The starting design is an 83-residue minibinder against a putative thioesterase from Owenweeksia hongkongensis. It lays a short strand along the edge of a target sheet, with a helix on one side and a long loop on the other. All structures and binding effects described here are computed, not measured.

Target: MTAKHSISFTVRDSEIDDMGHVNNVVYLKWVQDVAISHWYSVAEPDDLENYKWVVRRHELDYLKAAMPNDIITATTWIESLEGVSSIRMVEIKRGDTILAKAKTTWIMLDAKTGRPARVTQKMQDSFLI

Starting design: MKLKEKLKKYYKGDEDLSKEDIESIIKILKSNKKHTNPKSKRPIHIFPGTPIYGPDKKPKNYVPILANQIEEAIKIFEEVLKE

The two are predicted to dock like this:
């Protein structure tokens, strides 16, 4: 069973487009926010120094609009973490209502060389707890 | 360690929360009280607004709250607003 990580926050007026809803680019920001939060919650200091993650691909399904002052909870988990990559899932909710779903492919890089680096067993264990 | 002591670093430490931030956190906690599995062992990271990252891109200005601590945390932050 994959451990889940969640962040929660309120939609800001600055995030609303001229259609009166949250701009769809903002959902992508939230997807990245919860991924970053998850990484910092499990990574060891050496991992933070030695590794960086870059996105290879985002897949987003926009299901329902987020509105001004909605309280959002973004929840993420790792579906696979092997080789040089991870598949990360995100659900963006308002209460029990799913507003968007994401699948993101991340590639891990050696921070000094910029080349892909293989995930370690320790890192796999950290993300699954 | 008591929850109140753990939370002090967020409202009296180097990462002081404003009264507006605390009000926002209370609203978020009340919403999550209704929608969070009380048996979860992982904290929810609650940001009073858009997540903020420092120069090292470490998330800051959030409060980690376990699902079973939500009700007590609400009471603690409500008392802080009175001070």
């Amino acid at each position: 069973m994959t451990a889940k990580h969640s962040i929660s926050f309120t939609v800001r007026d600055s995030e609303i487009d001229d259609m009166g809803h949250v701009n769809n680019v903002v959902y992508l920001k939230w997807v990245q926010d919860v991924a970053i939060s998850h990484w910092y919650s499990v990574a060891e200091p050496d991992d933070l120094e030695n590794y960086k993650w870059v996105v290879r691909r985002h897949e987003l399904d926009y299901l329902k609009a987020a509105m001004p002052n909605d309280i959002i909870t973004a929840t993420t988990w790792i579906e696979s973490l092997e080789g040089v990559s991870s598949i990360r899932m995100v659900e963006i909710k308002r209460g029990d209502t799913i507003l968007a779903k994401a699948k993101t492919t991340w590639i891990m890089l050696d921070a000094k060389t910029g080349r892909p680096a293989r995930v370690t067993q320790k890192m796999q264990d950290s993300f699954l707890i | 360690m008591k929850l109140k002591e753990k939370l002090k670093k967020y409202y009296k430490g180097d990462e002081d929360l404003s009264k507006e931030d605390i009000e926002s956190i209370i609203k978020i906690l009340k919403s999550n009280k209704k929608h969070t599995n009380p048996k979860s062992k992982r904290p929810i990271h609650i940001f009073p607004g858009t997540p903020i990252y420092g120069p090292d891109k470490k998330p800051k200005n959030y409060v980690p709250i376990l699902a079973n601590q939500i009700e007590e945390a609400i009471k603690i932050f409500e008392e802080v607003l009175k001070e």

Binder His45 and Phe47 pair their backbones with the target strand at Ser6 and Ser8. The binder's second helix sets Ile28 against target Ser8, Phe9 and Ile71, while its loop runs along target Asp33, Ile36 and Tyr40. Each round mutates the reference, the best design so far.

## Round 1: I46L + Y53D

Binder Ile46 grazes target Ser8, and binder Tyr53 rests on target Ile36. What does I46L + Y53D do?

Prediction: The variant scores below the reference. Leu46 still only brushes target Ser8, and Asp53 finds no lasting partner. A short, charged side chain is probably poor cover for the nonpolar target Ile36, though either mutation could be responsible.

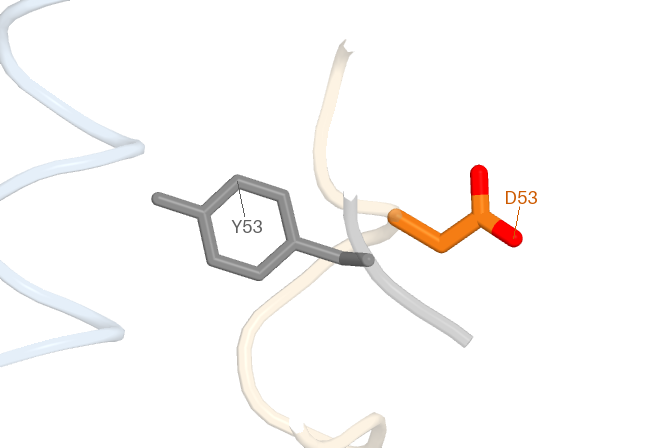
Y53D, with the old binder laid onto the new pose and no target residue near enough to draw; close-ups show old side chains in gray, new ones in orange and target residues in blue. Only one of the repeated predictions is pictured each time, with dashes for its possible hydrogen bonds; the text follows the consensus of the predictions, so the two can differ.

## Round 2: I46T + K58V

Binder Ile46 lies at the margin of target Ser8, while binder Lys58 leans on target Tyr40. How does I46T + K58V fare?

Prediction: It ranks far lower, and the binder cannot be placed reliably. Valine may lack lysine's reach toward the target ring, or Ile46 may support the binder's own fold.

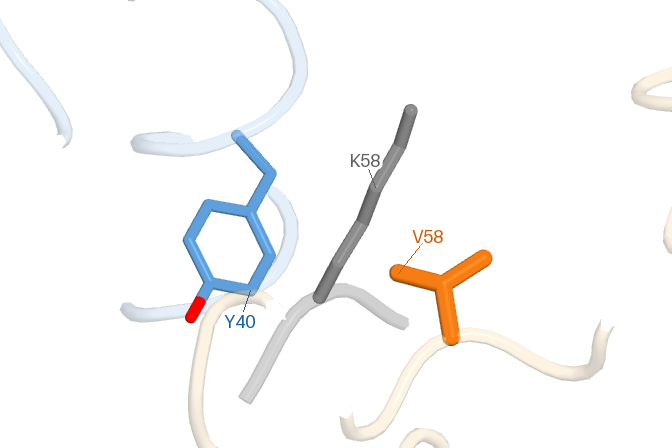
K58V beside target Tyr40.

## Round 3: S31D + G49K + T50S

Binder Ser31 touches target Ile71. Binder Gly49 skims target Phe9 and Arg12, and binder Thr50 skims target Arg12, Glu15 and Lys29. What follows from S31D + G49K + T50S?

Prediction: The variant outperforms the reference in silico and replaces it, carrying all three mutations forward. Asp31 stays on target Ile71, and Lys49 lies along target Arg12. Ser50 nestles against target Phe9, pairs its backbone with target Thr10, and hydrogen-bonds to target Arg12 and Glu15. Losing threonine's methyl group may let the loop settle closer, but no mutation is tested alone.

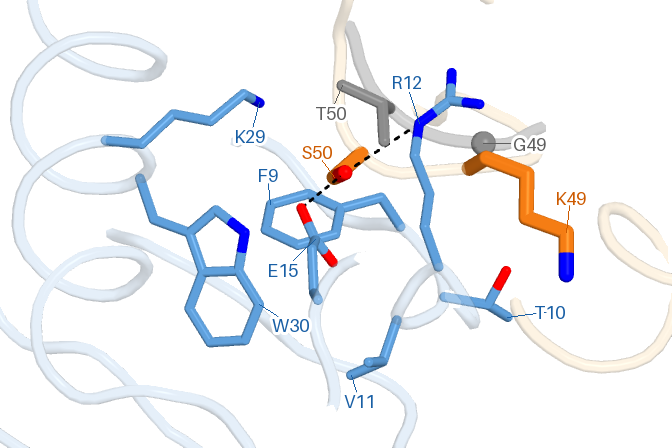
T50S and G49K with target Phe9, Thr10, Arg12, Glu15 and Lys29.

## Round 4: I44Q + K58L

Binder Ile44 covers target Ser6, and binder Lys58 meets target Tyr40. Where does I44Q + K58L rank?

Prediction: Lower than the reference. Gln44 only grazes target Ser8, Leu58 sits loosely by target Ser37 and Tyr40, and binder His45 loses its backbone bond to target Ser6. Isoleucine favors strands, so replacing it may loosen the pairing.

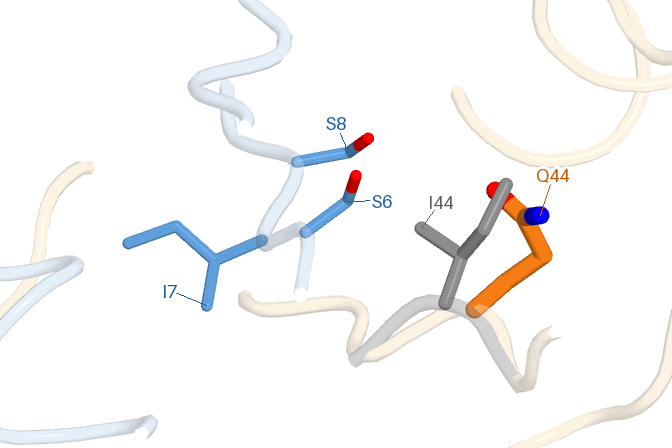
I44Q near target Ser6, Ile7 and Ser8.

## Round 5: S50D + K58L

Binder Ser50 touches target Phe9 and bonds to target Thr10, Arg12 and Glu15; binder Lys58 rests on target Tyr40. What is the effect of S50D + K58L?

Prediction: The predicted effect is negative. Asp50 forms salt bridges with target Arg12 and Lys29, and Leu58 contacts target Tyr40 and Leu48. The new charge pairs apparently do not repay the loss of serine's hydrogen bonds, although Leu58 may share the cost.

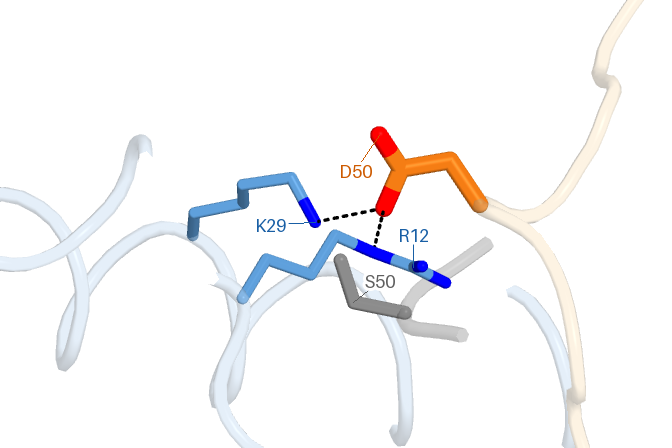
S50D with target Arg12 and Lys29, the old binder laid onto the new pose.

## Round 6: P48E + I52Y

The backbone of binder Pro48 bonds to target Thr10, and binder Ile52 lies against target Arg12. How does P48E + I52Y compare?

Prediction: This pair underperforms in silico. Glu48 merely brushes target Thr10, and Tyr52 makes only glancing contact with target Arg12 and Lys29. Proline's rigidity may help hold the loop in its bonding shape.

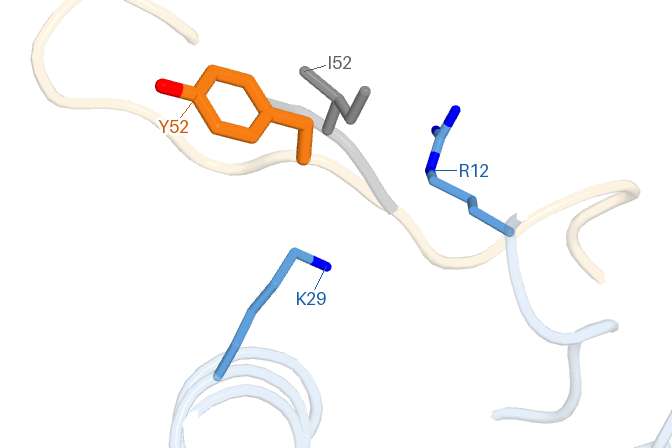
I52Y near target Arg12 and Lys29.

## Round 7: K49R + S50D

Binder Lys49 lies along target Arg12, next to binder Ser50 and its bonds to target Thr10, Arg12 and Glu15. What happens with K49R + S50D?

Prediction: The design scores below the reference. Arg49 bonds to target Arg12 through its backbone. Asp50 makes a salt bridge with that arginine but also sits near the like charge of target Glu15, and the loop's backbone bonds to target Thr10 vanish. This site of mixed charges seems to suit a neutral hydroxyl better.

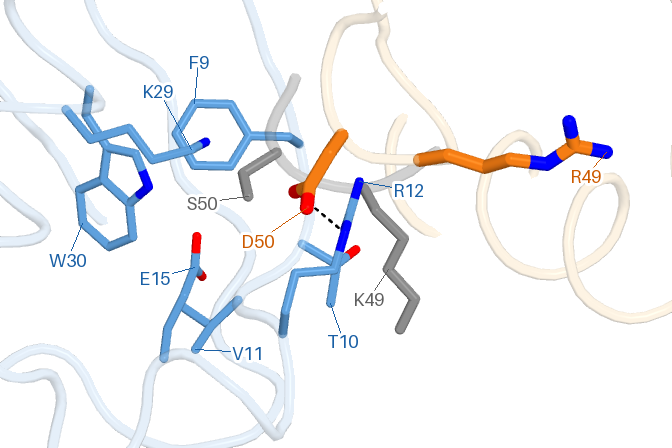
S50D and K49R with target Thr10, Arg12, Glu15 and Lys29.

## Round 8: I28E + R42K + I52R

Binder Ile28 fits against target Ser8, Phe9, Thr10 and Ile71. Binder Arg42 bonds to the backbone of target Lys4, and binder Ile52 touches target Arg12. What does I28E + R42K + I52R bring?

Prediction: A large negative predicted effect, with no trustworthy placement of the binder. Plausibly, Glu28 brings charge into a largely nonpolar patch and Arg52 repels target Arg12.

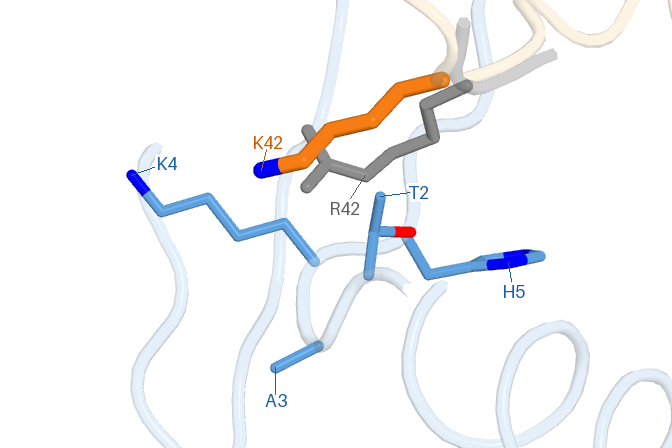
R42K near target Ala3, Lys4 and His5, the variant laid onto the earlier design's pose.

## Round 9: K57V + P59T

Binder Lys57 skims target Ile36 and Tyr40, and binder Pro59 sits on that tyrosine. How does K57V + P59T score?

Prediction: About level with the reference, which stays. Val57 settles against target Asp33, Ile36 and Ser37, while Thr59 keeps no regular contact. The gain and the loss along this target helix may cancel.

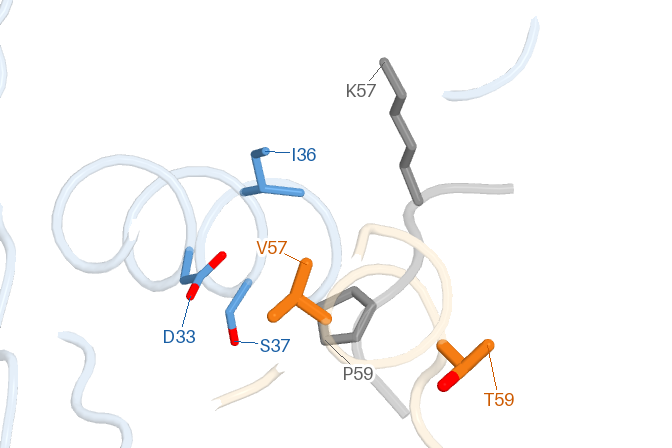
K57V and P59T with target Asp33, Ile36 and Ser37, the old binder laid onto the new pose.

## Round 10: K27Y + P51A

Binder Lys27 grazes target Ile71. Binder Pro51 touches target Phe9 and Asp33, and its backbone bonds to target Lys29. What comes of K27Y + P51A?

Prediction: The variant falls far below the reference in score. Tyr27 gains contact with target Thr10 and Ile71, but Ala51 offers only a backbone bond to target Arg12, and binder Ser50 loses its bonds to target Thr10 and Arg12. The proline ring likely both fills space and positions its neighbor.

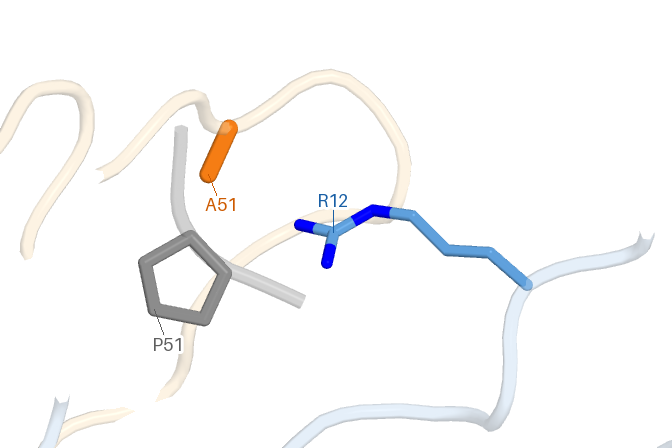
P51A with target Arg12, the old binder laid onto the new pose.

## Round 11: I28V + H35Q + D56L

Binder Ile28 spans target Ser8, Phe9, Thr10 and Ile71. Binder His35 touches target Gly95 and bonds to target Asp96, while binder Asp56 brushes target Tyr40. How does I28V + H35Q + D56L do?

Prediction: It ranks lower. The shorter Val28 misses target Thr10, Gln35 retains only target Gly95, and Leu56 has no consistent partner. Several small losses may add up.

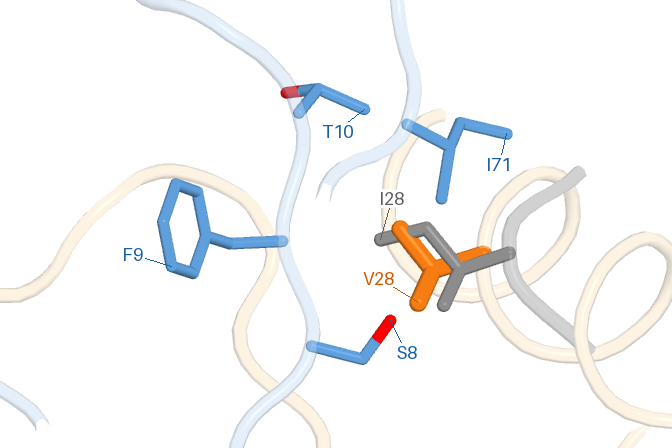
I28V against target Ser8, Phe9, Thr10 and Ile71.

## Round 12: R42K + F47S

Binder Arg42 contacts target Lys4. Binder Phe47 covers target Ile7 and pairs its backbone with target Ser8. What does R42K + F47S change?

Prediction: The score is essentially unchanged, and the reference stays. Lys42 bonds to the backbone of target Ile129. Ser47 keeps the strand pairing, and binder Tyr62 now touches target Ile7, perhaps standing in for the missing ring.

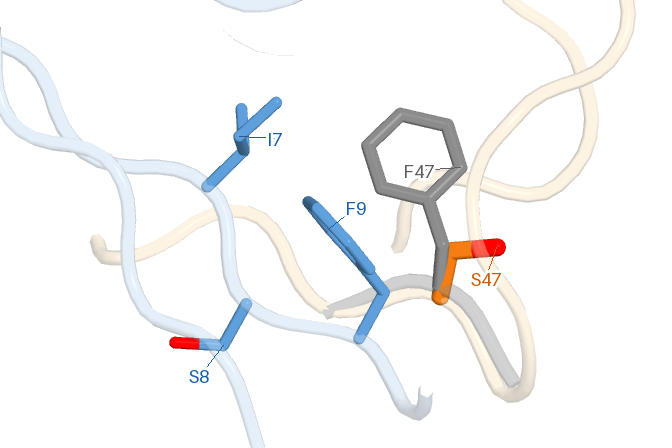
F47S beside target Ile7, Ser8 and Phe9.

## Round 13: I46K + S50E

Binder Ile46 has only slight contact with target Ser8, whereas binder Ser50 bonds to target Thr10, Arg12 and Glu15. Where does I46K + S50E land?

Prediction: It underperforms badly in silico, and no dependable binding geometry emerges. Glutamate may be too long for serine's niche and repel target Glu15. Lys46 could also disturb the binder's fold.

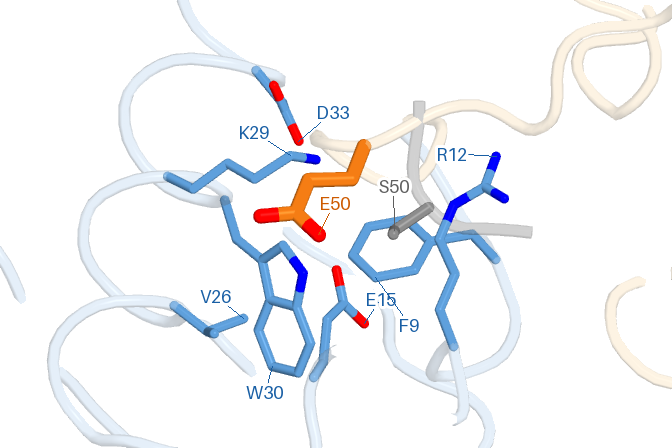
S50E near target Phe9, Arg12, Glu15 and Lys29, the variant laid onto the earlier design's pose.

## Round 14: I28L + I52Y

Binder Ile28 meets target Ser8, Phe9, Thr10 and Ile71, and binder Ile52 flanks target Arg12. What is the result of I28L + I52Y?

Prediction: The pair ranks much lower. Leu28 keeps only target Phe9 and Ile71, and Tyr52 hardly reaches target Arg12. Leucine has isoleucine's size but branches differently, so shape may matter at 28, though Tyr52 also appears in the lower-ranked round 6.

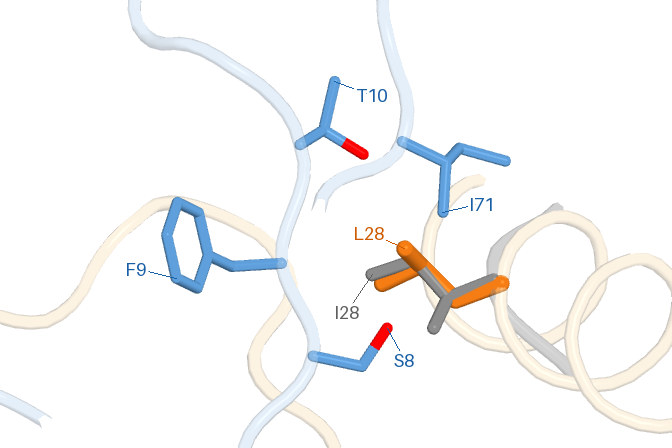
I28L with target Ser8, Phe9, Thr10 and Ile71.

## Round 15: K8S + F77L

Binder Lys8, in the first helix, and binder Phe77, in the third, have no sustained contact with the target. What does K8S + F77L do?

Prediction: The variant scores far above the reference and takes its place, with both mutations kept. Neither new residue engages the target, and binder His45 even loses contact with target Ile7. The contacts do not explain the gain; a change in the binder's own packing is one possibility.

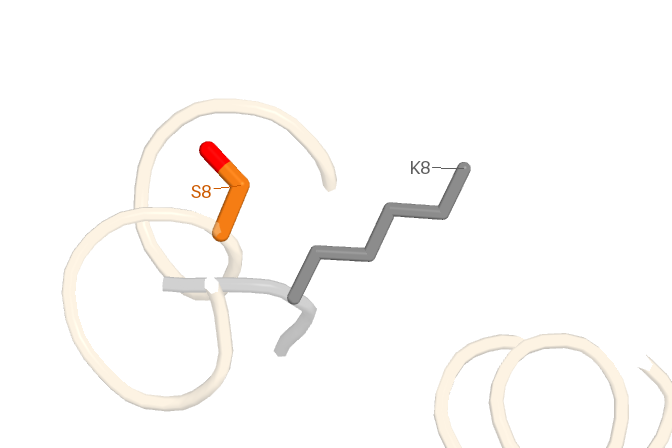
K8S, with no target residue near enough to draw.

## Round 16: R42K + K49E

Binder Arg42 now touches target Lys4 and bonds to target Ser6, and binder Lys49 runs along target Arg12. How does R42K + K49E fare?

Prediction: The predicted effect is strongly negative. Lys42 only skims target Ala3, Lys4 and Ile129, while Glu49 forms a salt bridge with target Arg12. Elsewhere, binder Ile28 loses target Thr10 and binder Asp56 loses its backbone bond to target Tyr40. R42K is tolerated in round 12, which casts suspicion on Glu49, but the background differs and the cause remains unclear.

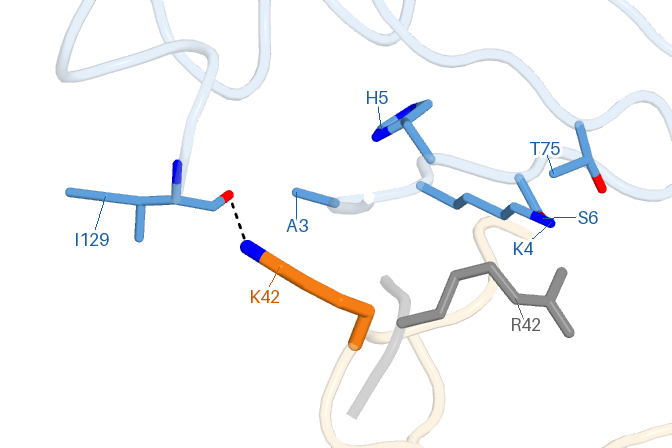
R42K near target Ala3, Lys4, Ser6 and Ile129.

## Round 17: I28W + H45M

Binder Ile28 sits on target Ser8, Phe9, Thr10 and Ile71. Binder His45 pairs with the target strand, touches target His5 and bonds to target Ser37. What follows from I28W + H45M?

Prediction: The design scores well below the reference, a large drop. Trp28 bonds to target Ser8 and touches target Ile71 but leaves target Phe9 and Thr10. Met45 keeps the backbone pairing and contacts target His5, Ile7 and Ser37, without the side-chain hydrogen bond. Binder Asp31, Asn32 and His35 also lose contacts, suggesting that the bulky indole displaces their helix.

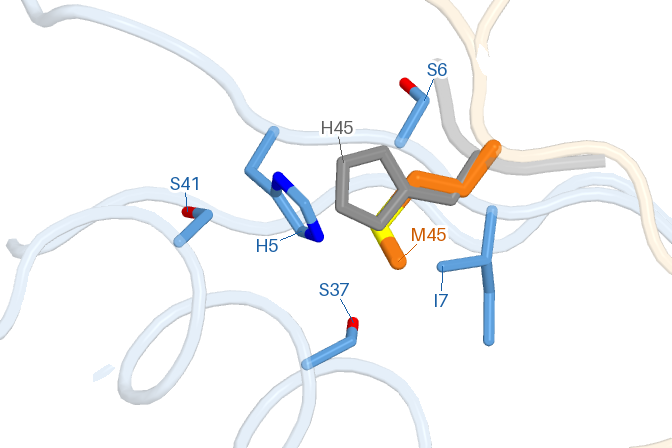
H45M with target His5, Ser6, Ile7 and Ser37.

## Round 18: I44V + S50M + P51Q

Binder Ile44 covers target Ser6. Binder Ser50 bonds to target Thr10, Arg12 and Glu15, and binder Pro51 rests on target Phe9 and Asp33. How does I44V + S50M + P51Q compare?

Prediction: It ranks far lower, with the binder's position left uncertain. Losing both the small hydroxyl and the rigid ring probably unseats the loop, though Val44 may contribute.

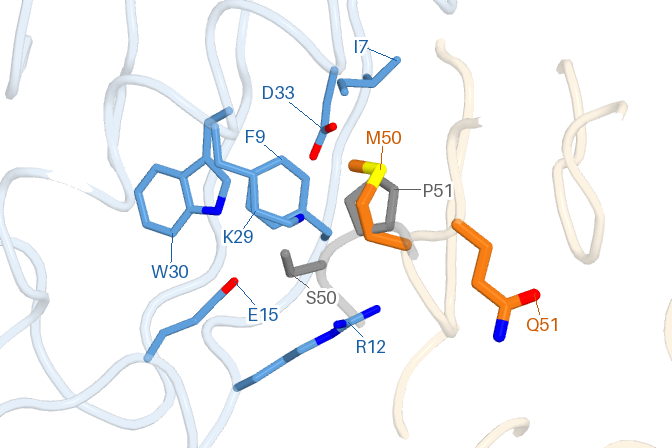
S50M and P51Q among target Phe9, Arg12, Glu15, Lys29 and Asp33.

## What the predictions favor

The best design comes from round 15 and carries K8S + S31D + G49K + T50S + F77L. It ranks far higher than the start, with a confidently predicted interface.

Final design: MKLKEKLSKYYKGDEDLSKEDIESIIKILKDNKKHTNPKSKRPIHIFPKSPIYGPDKKPKNYVPILANQIEEAIKILEEVLKE

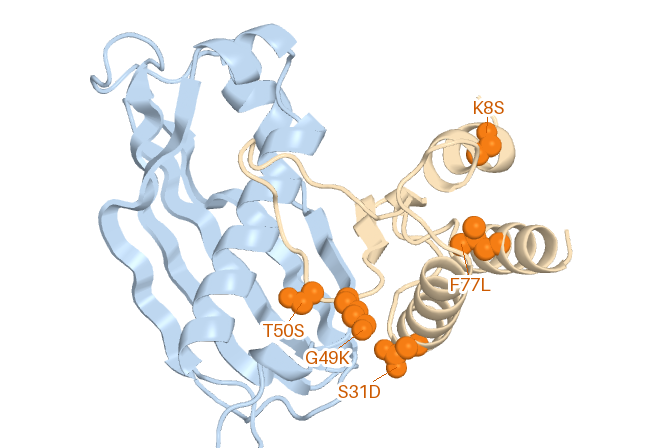
The whole final complex, with the target in pale blue, the binder in pale orange and side chains that differ from the start as orange spheres.

Because the mutations come in groups, preferences at single positions are inferences. The predictions favor a binder strand, positions 43 to 47, whose backbone pairs with target Ser6 and Ser8, with Ile44 and His45 retained. Ile46 hardly contacts the target, yet every variant replacing it ranks lower. The ring at 47 appears more dispensable.

On the binder helix, position 28 calls for isoleucine against target Ser8, Phe9, Thr10 and Ile71; smaller, bulkier, charged and differently branched replacements all belong to lower-ranked variants. Binder His35 adds a hydrogen bond to target Asp96.

In the binder loop, the predictions favor a small, neutral hydroxyl at 50, prolines at 48 and 51, and Lys49 and Ile52 flanking target Arg12. Binder Tyr53 and Lys58 supply long or aromatic side chains over target Ile36 and Tyr40, while 57 and 59 tolerate change together. Away from the interface, binder Ser8 and Leu77 are favored as a pair. The computed results argue against bulk at 50, and against acids at 49 or 50 even when they form salt bridges with target Arg12.